The target is a DUF7000 domain-containing protein from Enterococcaceae.

Target sequence: MSDNLSQNIKAYQEVVYEKSPVVEAYFELIHFVRKLRTDFTKTTKAYKVGNVSEGYMDFTYFPIFNEELREKKLKYGIVLNHQLMQFELWLMAHNESGKTKYWNQLKNTPWNEEKTEEMKYSVLEAVLEVEPDFNDLDRLSQTIINQCLLEMEAINPYL

Starting minibinder sequence: SEEQEVFALQHQSGEVYKALVAAAGGDQELMNAAYRLFSASQKVLRPLLKEVFREEDRRRARGQ

In silico complex, binder last:
Amino acid sequence: MSDNLSQNIKAYQEVVYEKSPVVEAYFELIHFVRKLRTDFTKTTKAYKVGNVSEGYMDFTYFPIFNEELREKKLKYGIVLNHQLMQFELWLMAHNESGKTKYWNQLKNTPWNEEKTEEMKYSVLEAVLEVEPDFNDLDRLSQTIINQCLLEMEAINPYL
Amino acid sequence: SEEQEVFALQHQSGEVYKALVAAAGGDQELMNAAYRLFSASQKVLRPLLKEVFREEDRRRARGQ
Repeated sequence: MSDNLSQNIKAYQEVVYEKSPVVEAYFELIHFVRKLRTDFTKTTKAYKVGNVSEGYMDFTYFPIFNEELREKKLKYGIVLNHQLMQFELWLMAHNESGKTKYWNQLKNTPWNEEKTEEMKYSVLEAVLEVEPDFNDLDRLSQTIINQCLLEMEAINPYL
Repeated sequence: SEEQEVFALQHQSGEVYKALVAAAGGDQELMNAAYRLFSASQKVLRPLLKEVFREEDRRRARGQ
């Protein structure tokens, strides 16, 4: 029963040593998402943002909303998917009943064509950047934000 | 330049998408078609933008 846990902890320990490249990359990725949040607020006044949720080595994100979204109990998020190393736009409902309602409303749209059932956290997901290039962080940030704005403009009329 | 043309085409693709959605007047079938066209344009433009960025990075690495 606990043999698998002990093996996993040893694997974790082999990665999280002082000045490990993995540890340093993880912190730089979190820092980049915080930069991305700040840059978003400088790029547009059409939305407000919430605090970065760092996650547990899975999804690091910040919420994006406006008055219309709040009234519908919806929010967007720019999400760093750590496993895929890509940036995504998620549309999320605030509760389970909203999640079911908006999934039913959105399941026949282009974003959900390949989905056969509800997703765990979102009602719609779009890819913002695959294989992000971290050689120029300002350029990467602006690329993600511009794509996010275009995707939200595409999604909003369906809401 | 070719770089400027790629950036301009990327911008125009988004502007054309927005115009088509506005013209659709809430017709979801037309909005779906407009989004599919926009998405298809990104499959062409995104690799071109990435190649432009790679060339820019190579120049920077050489101190140009």

Every structure and binding effect described here is predicted by computation, and none is measured.

## Trial 1: K18R/R46E

If the binder carried K18R/R46E, would it bind more strongly than the parent sequence, meaning the best design so far?

Result: No, predicted binding stays about the same. On the binder's first helix, R18 adds a salt bridge to the lysine's packing against target E153. On the second, E46 replaces a salt bridge to target E129 with a meeting of like charges. Gain and loss may cancel, and neither edit is kept.

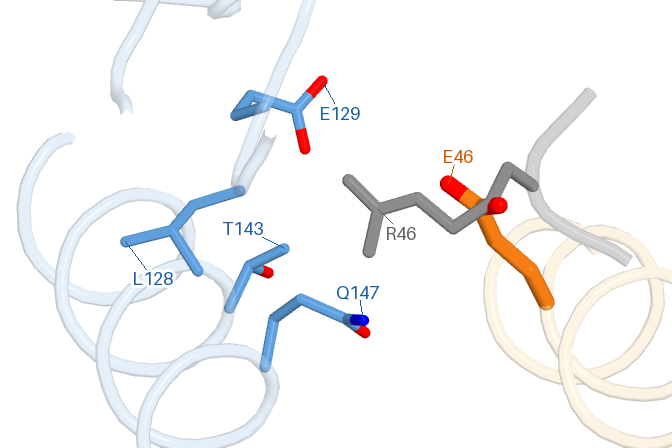
R46E near target E129, T143 and Q147, with the old side chain gray, the new one orange and target residues blue. The close-ups each come from a single predicted structure, whose polar contacts are dashed; the text goes by what most predictions agree on, which may be fewer bonds.

## Trial 2: F38E/R46Y

Would the F38E/R46Y variant be a stronger or a weaker candidate for binding?

Result: Much weaker, the prediction suggests. In the parent sequence, F38 rests on target L150 and R46 pairs with target E129. The variant cannot be placed reliably on the target, so its contacts are unknown. A charge beside leucine is plausibly costly, but either edit could be responsible.

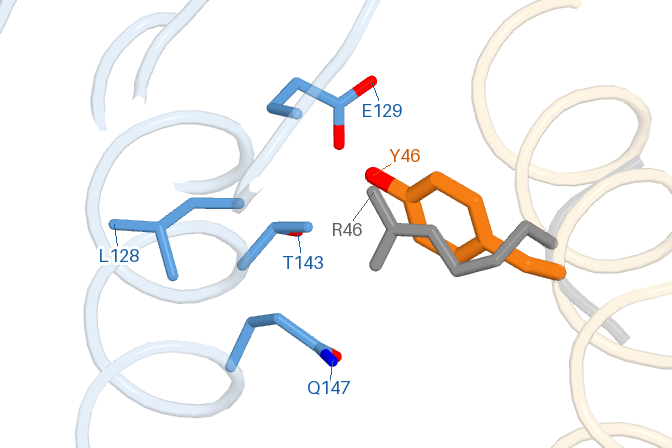
R46Y near target E129, T143 and Q147, with the variant laid onto the earlier design's pose.

## Trial 3: F53W

What would you expect F53W to do to binding, if anything?

Result: Strengthen it greatly, in the model. Both rings, late in the second helix, lie against target R139, but tryptophan offers a broader, more electron-rich face, which probably suits arginine better. Binder F38 also gains contact with target A154. This variant becomes the parent sequence, and its R46 now lies against target Q147.

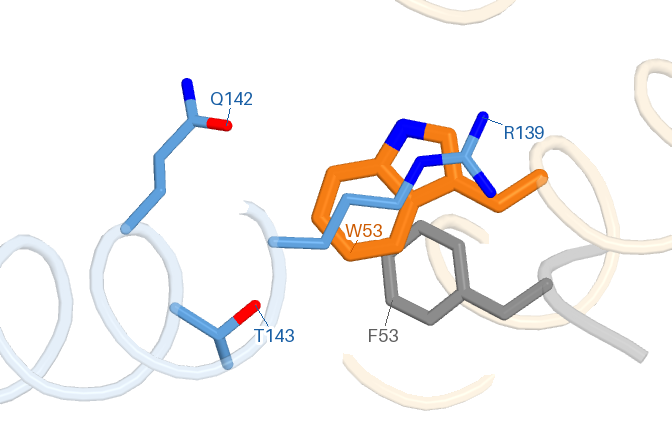
F53W beside target R139, Q142 and T143.

## Trial 4: F38N/R46Y

If the binder carried F38N/R46Y, would its binding get stronger?

Result: No, it is predicted to weaken. Y46 keeps the contact with target Q147, adds packing on T143 and E129, and hydrogen-bonds to E129. The small, polar N38, however, gives up the phenylalanine's hold on target L150 and A154. That lost nonpolar contact may outweigh the gains, though the edits are not separated.

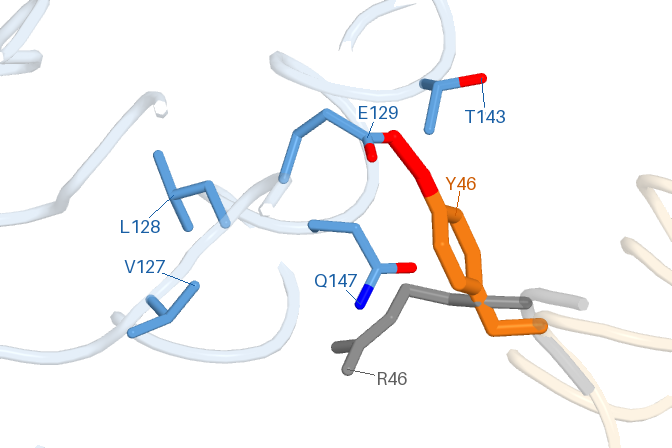
R46Y among target V127, L128, E129, T143 and Q147.

## Trial 5: K50F

Would K50F make a stronger or a weaker candidate?

Result: Neither; it is computed to be about equivalent. The lysine's salt bridge to target E129 gives way to a ring that only grazes E129 and T143. Binder Q10 gains a hydrogen bond to target N146, and W53 reaches target T143. The bridge seems dispensable or compensated, and the parent sequence stays.

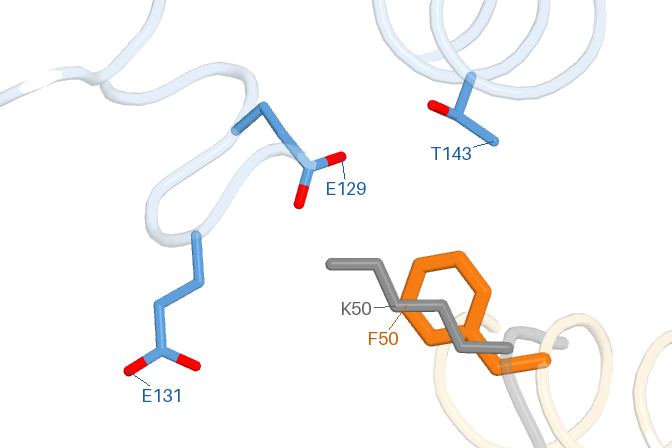
K50F near target E129, E131 and T143.

## Trial 6: R36N

What effect, if any, would you expect from R36N?

Result: Weaker predicted binding. Binder R36 forms a salt bridge with E113 in a target loop, whereas the shorter, neutral asparagine merely brushes nearby P110. Reach and positive charge both seem useful here.

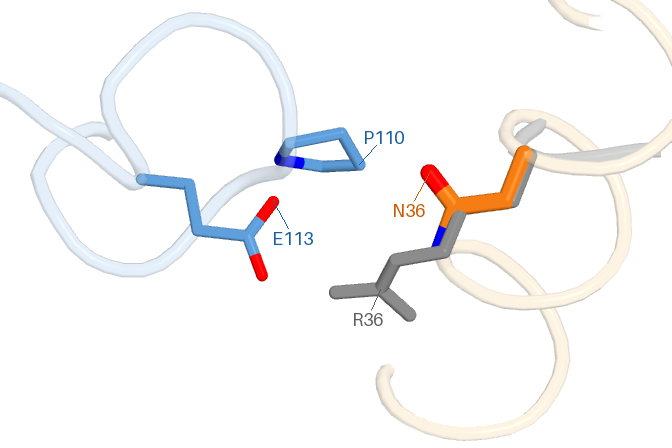
R36N beside target P110 and E113.

## Trial 7: F7Y

If the binder carried F7Y, would it hold the target more tightly?

Result: No, modelled binding weakens sharply. F7, early in the first helix, lightly touches target Q142 and N146, while tyrosine makes no lasting contact. Binder F38 loses target A154, and K18 gains target E153. These small shifts do not explain so large a cost from an added hydroxyl.

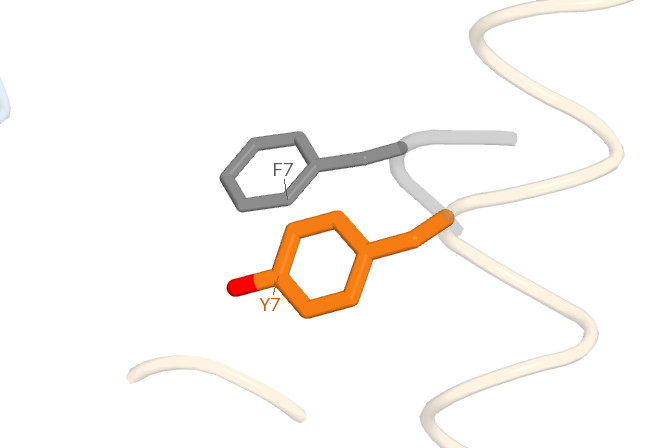
F7Y, with the old binder laid onto the new pose and no target residue close enough to draw.

## Trial 8: M31V

Would M31V be a stronger or a weaker candidate?

Result: Weaker, by prediction. The methionine, early in the second helix, covers target P157 and Y158 and hydrogen-bonds to Y158 through its backbone. Valine keeps only the packing on Y158, and binder N32 also loses its backbone bond to that residue. A short, branched side chain probably cannot span this nonpolar patch.

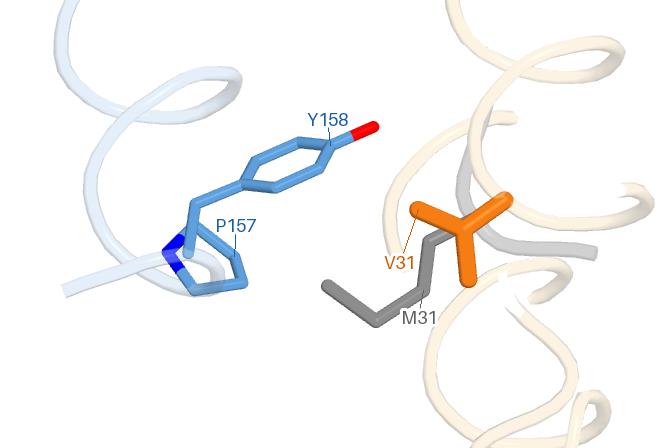
M31V beside target P157 and Y158.

## Trial 9: Y35R/R60F

What would you expect Y35R/R60F to do to binding?

Result: Weaken it greatly, according to the model. Binder Y35 nestles among target P110, W111, E151 and A154, hydrogen-bonding to W111 and E151. Arginine forms a salt bridge with E151 but loses A154 and the bond to W111. F60 removes a like charge near target R139 and makes no steady contact. Losing the tyrosine's fit is the likelier cause, though unproven in a paired edit.

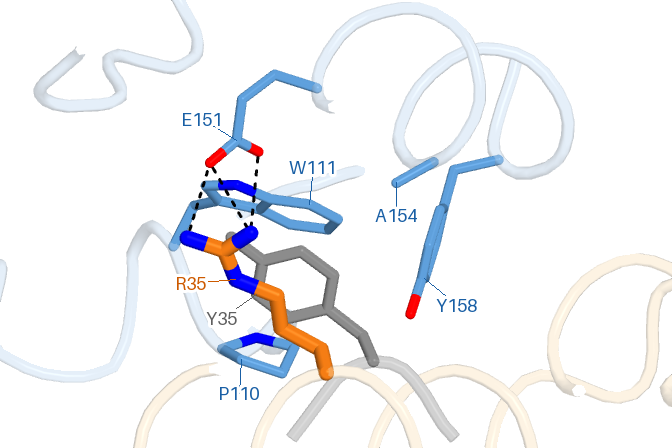
Y35R among target P110, W111, E151, A154 and Y158.

## Trial 10: W53E

If the binder carried W53E, would its binding improve?

Result: No, it is expected to weaken. Glutamate still lies against target R139 and adds a salt bridge to it, but binder F38 loses target L150 and A154, and Y35 packs less against target E151. With binder E56 and D57 already pairing with R139, another acid may be worth less than a broad ring.

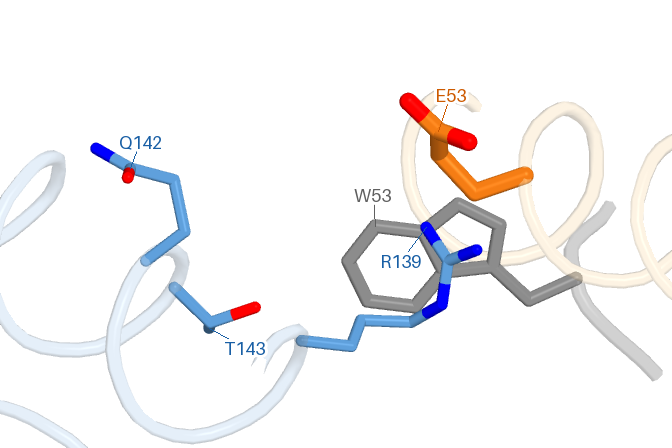
W53E beside target R139, Q142 and T143.

## Trial 11: M31V/W53E

Would M31V and W53E together make a stronger or a weaker candidate?

Result: Much weaker, the model indicates. V31 again misses target P157, though it keeps the backbone bond to Y158. E53 touches target R139 without a salt bridge, and binder E56 loses its own. Each edit is unfavorable alone, and their costs appear to accumulate.

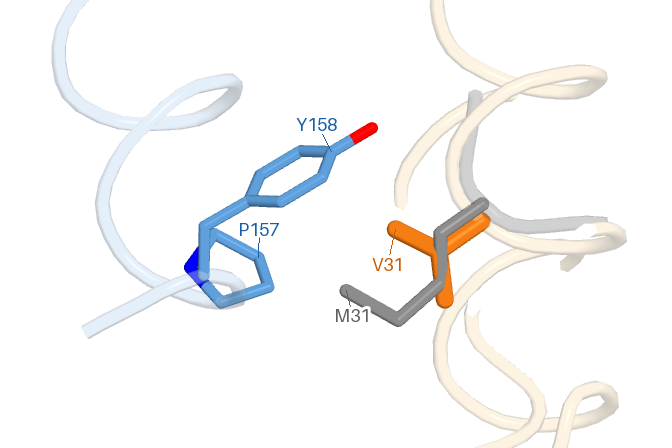
M31V, in the paired variant, beside target P157 and Y158.

## Trial 12: Y17W

What, if anything, would you expect Y17W to change about binding?

Result: A large predicted loss. Y17, on the first helix, packs on target A154 and hydrogen-bonds to its backbone. Tryptophan spreads across target L150, E153 and A154 but lacks that bond, and binder F38 loses touch with A154. The wider contact apparently cannot replace a well-placed tyrosine.

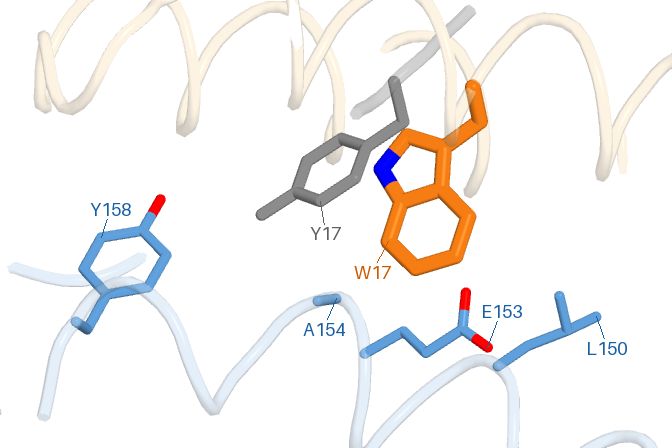
Y17W beside target L150, E153, A154 and Y158.

## Trial 13: F7Y/R46K

If the binder carried F7Y/R46K, would its binding get stronger?

Result: No, it is computed to weaken greatly. Y7 again loses the light touch on target Q142 and N146. Where R46 packed on target Q147, lysine only skims that residue and its surroundings. Binder Y17 and M31 also lose hydrogen bonds to the target. Since F7Y alone causes a large drop, R46K is hard to judge.

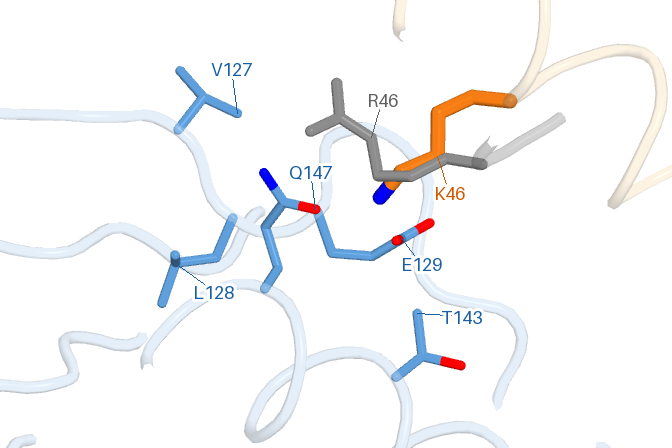
R46K near target L128, E129, T143 and Q147.

## Trial 14: Y35L

Would Y35L be a stronger or a weaker candidate?

Result: Weaker, in the prediction. Leucine keeps the packing on target P110 and W111 and adds Y158, but loses E151, A154 and the tyrosine's hydrogen bonds. Nonpolar bulk alone seems insufficient for this partly polar site.

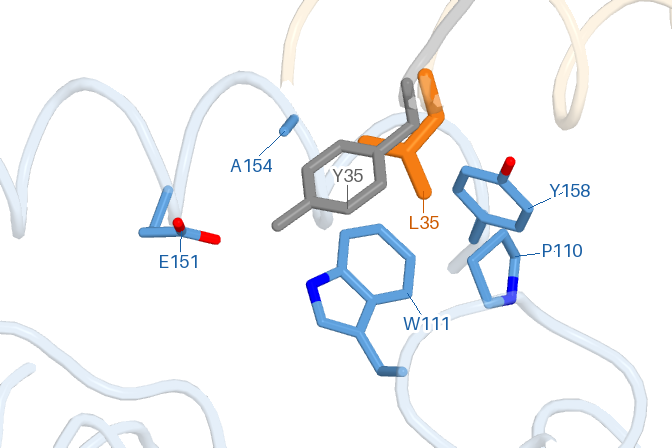
Y35L among target P110, W111, E151, A154 and Y158.

## Trial 15: L49V

What would you expect L49V to do to binding?

Result: Weaken it sharply, the model suggests. Binder L49 only grazes target T143, valine loses even that, and binder F38 loses target A154. The contacts hardly account for such a drop. Valine's lower preference for helices may contribute.

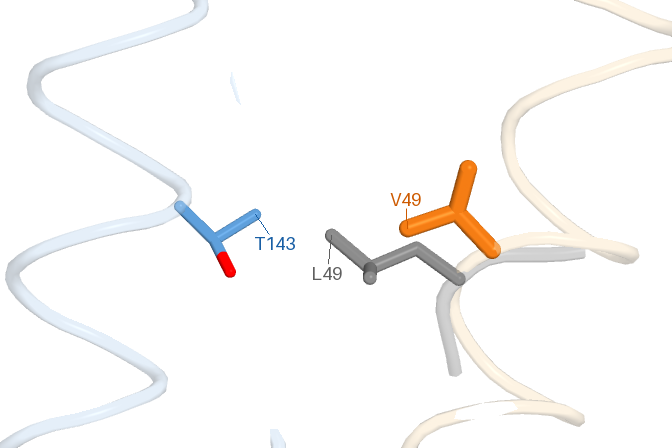
L49V near target T143.

## Trial 16: Y35W/D57L

If the binder carried Y35W/D57L, would it bind more tightly?

Result: No, predicted binding is much weaker. W35 packs on the same target residues as tyrosine but forms no hydrogen bonds to W111 or E151. L57 gives up the salt bridge to target R139, and binder E56 loses its bridge too. Both edits remove polar pairings, so either could be costly.

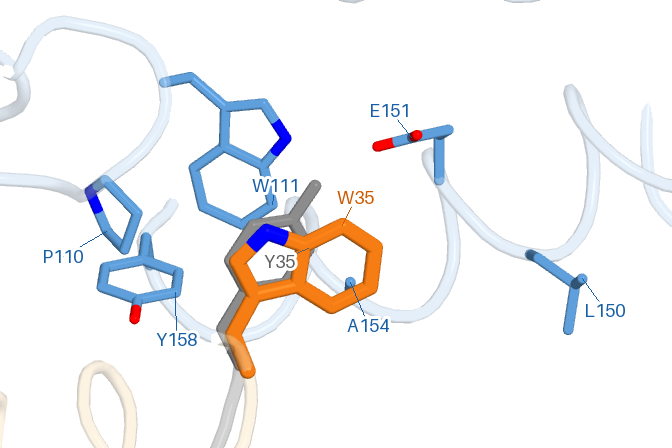
Y35W among target P110, W111, L150, E151, A154 and Y158.

## Trial 17: Q10G

Would Q10G be a stronger or a weaker candidate?

Result: Weaker, as modelled. Binder Q10 makes a glancing contact with target L150, which glycine cannot. That loss is small, so glycine's tendency to loosen a helix may also matter.

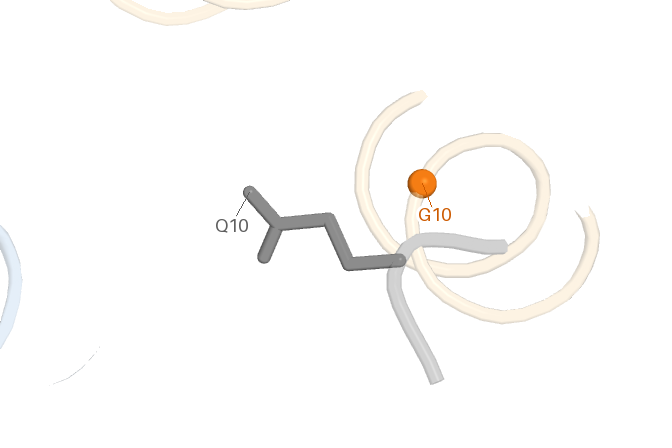
Q10G, with no target residue close enough to draw.

## Trial 18: K50L/D57N

What effect on binding would you expect from K50L/D57N?

Result: A predicted weakening. L50 loses the salt bridge to target E129, and N57 replaces the salt bridge to target R139 with a neutral hydrogen bond. Because K50F was tolerated, the lost charge at binder position 57 is the likelier cause, though it is not tested alone.

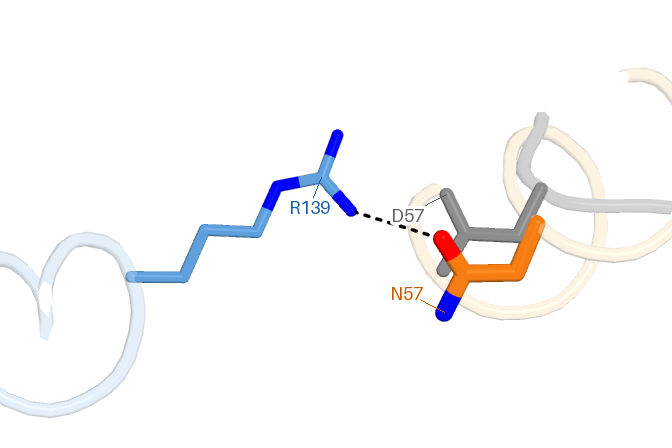
D57N beside target R139.

## Trial 19: G14L/Q42M

If the binder carried G14L/Q42M, would its binding get stronger?

Result: Yes, it is predicted to strengthen. Where G14 made no lasting contact, leucine reaches from the first helix onto target L150 and E153. M42, like the glutamine before it, only brushes target Q147 and L150. Binder Q10 now packs on L150, while F38 leaves it. Filling the space at position 14 is a plausible explanation, but the credit belongs to the pair, and both edits are kept.

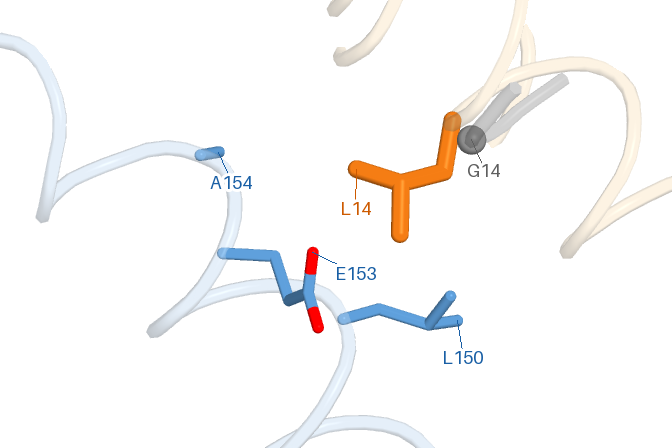
G14L beside target L150, E153 and A154.

## What the target asks of a binder

The best design carries G14L/Q42M/F53W. It is predicted to bind far better than the starting sequence, with a confidently modelled interface.

Final sequence: SEEQEVFALQHQSLEVYKALVAAAGGDQELMNAAYRLFSASMKVLRPLLKEVWREEDRRRARGQ

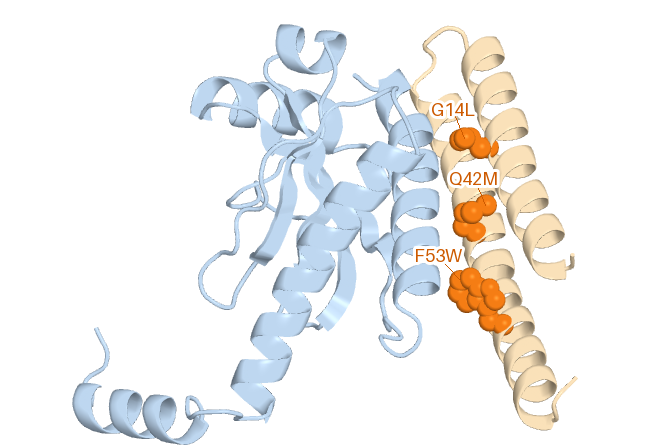
The final complex, with the target pale blue, the binder pale orange and the side chains that differ from the start as orange spheres.

The predictions favor side chains that both pack and hydrogen-bond at binder positions 35 and 17. Tyrosine serves at each, the first between the target's P110/W111 loop and E151, the second against target A154. They also favor a long, nonpolar M31 over target P157 and Y158, with binder V21 and N32 contributing alongside. Leucine at 14, together with M42, is favored near target L150, and keeping F38 beside target A154 looks prudent.

Around target R139, the predictions favor tryptophan at binder position 53, supported by the acids E56 and D57. Target E113 is better served by arginine than asparagine at 36, while the charge at 50 appears negotiable.

The changes to avoid, on these predictions, are trading either tyrosine for a residue that loses its hydrogen bonds, shortening M31, and giving up W53 for a salt bridge. Lightly touching positions also need care, since F7Y, Q10G and L49V all weaken predicted binding despite the little contact those residues make.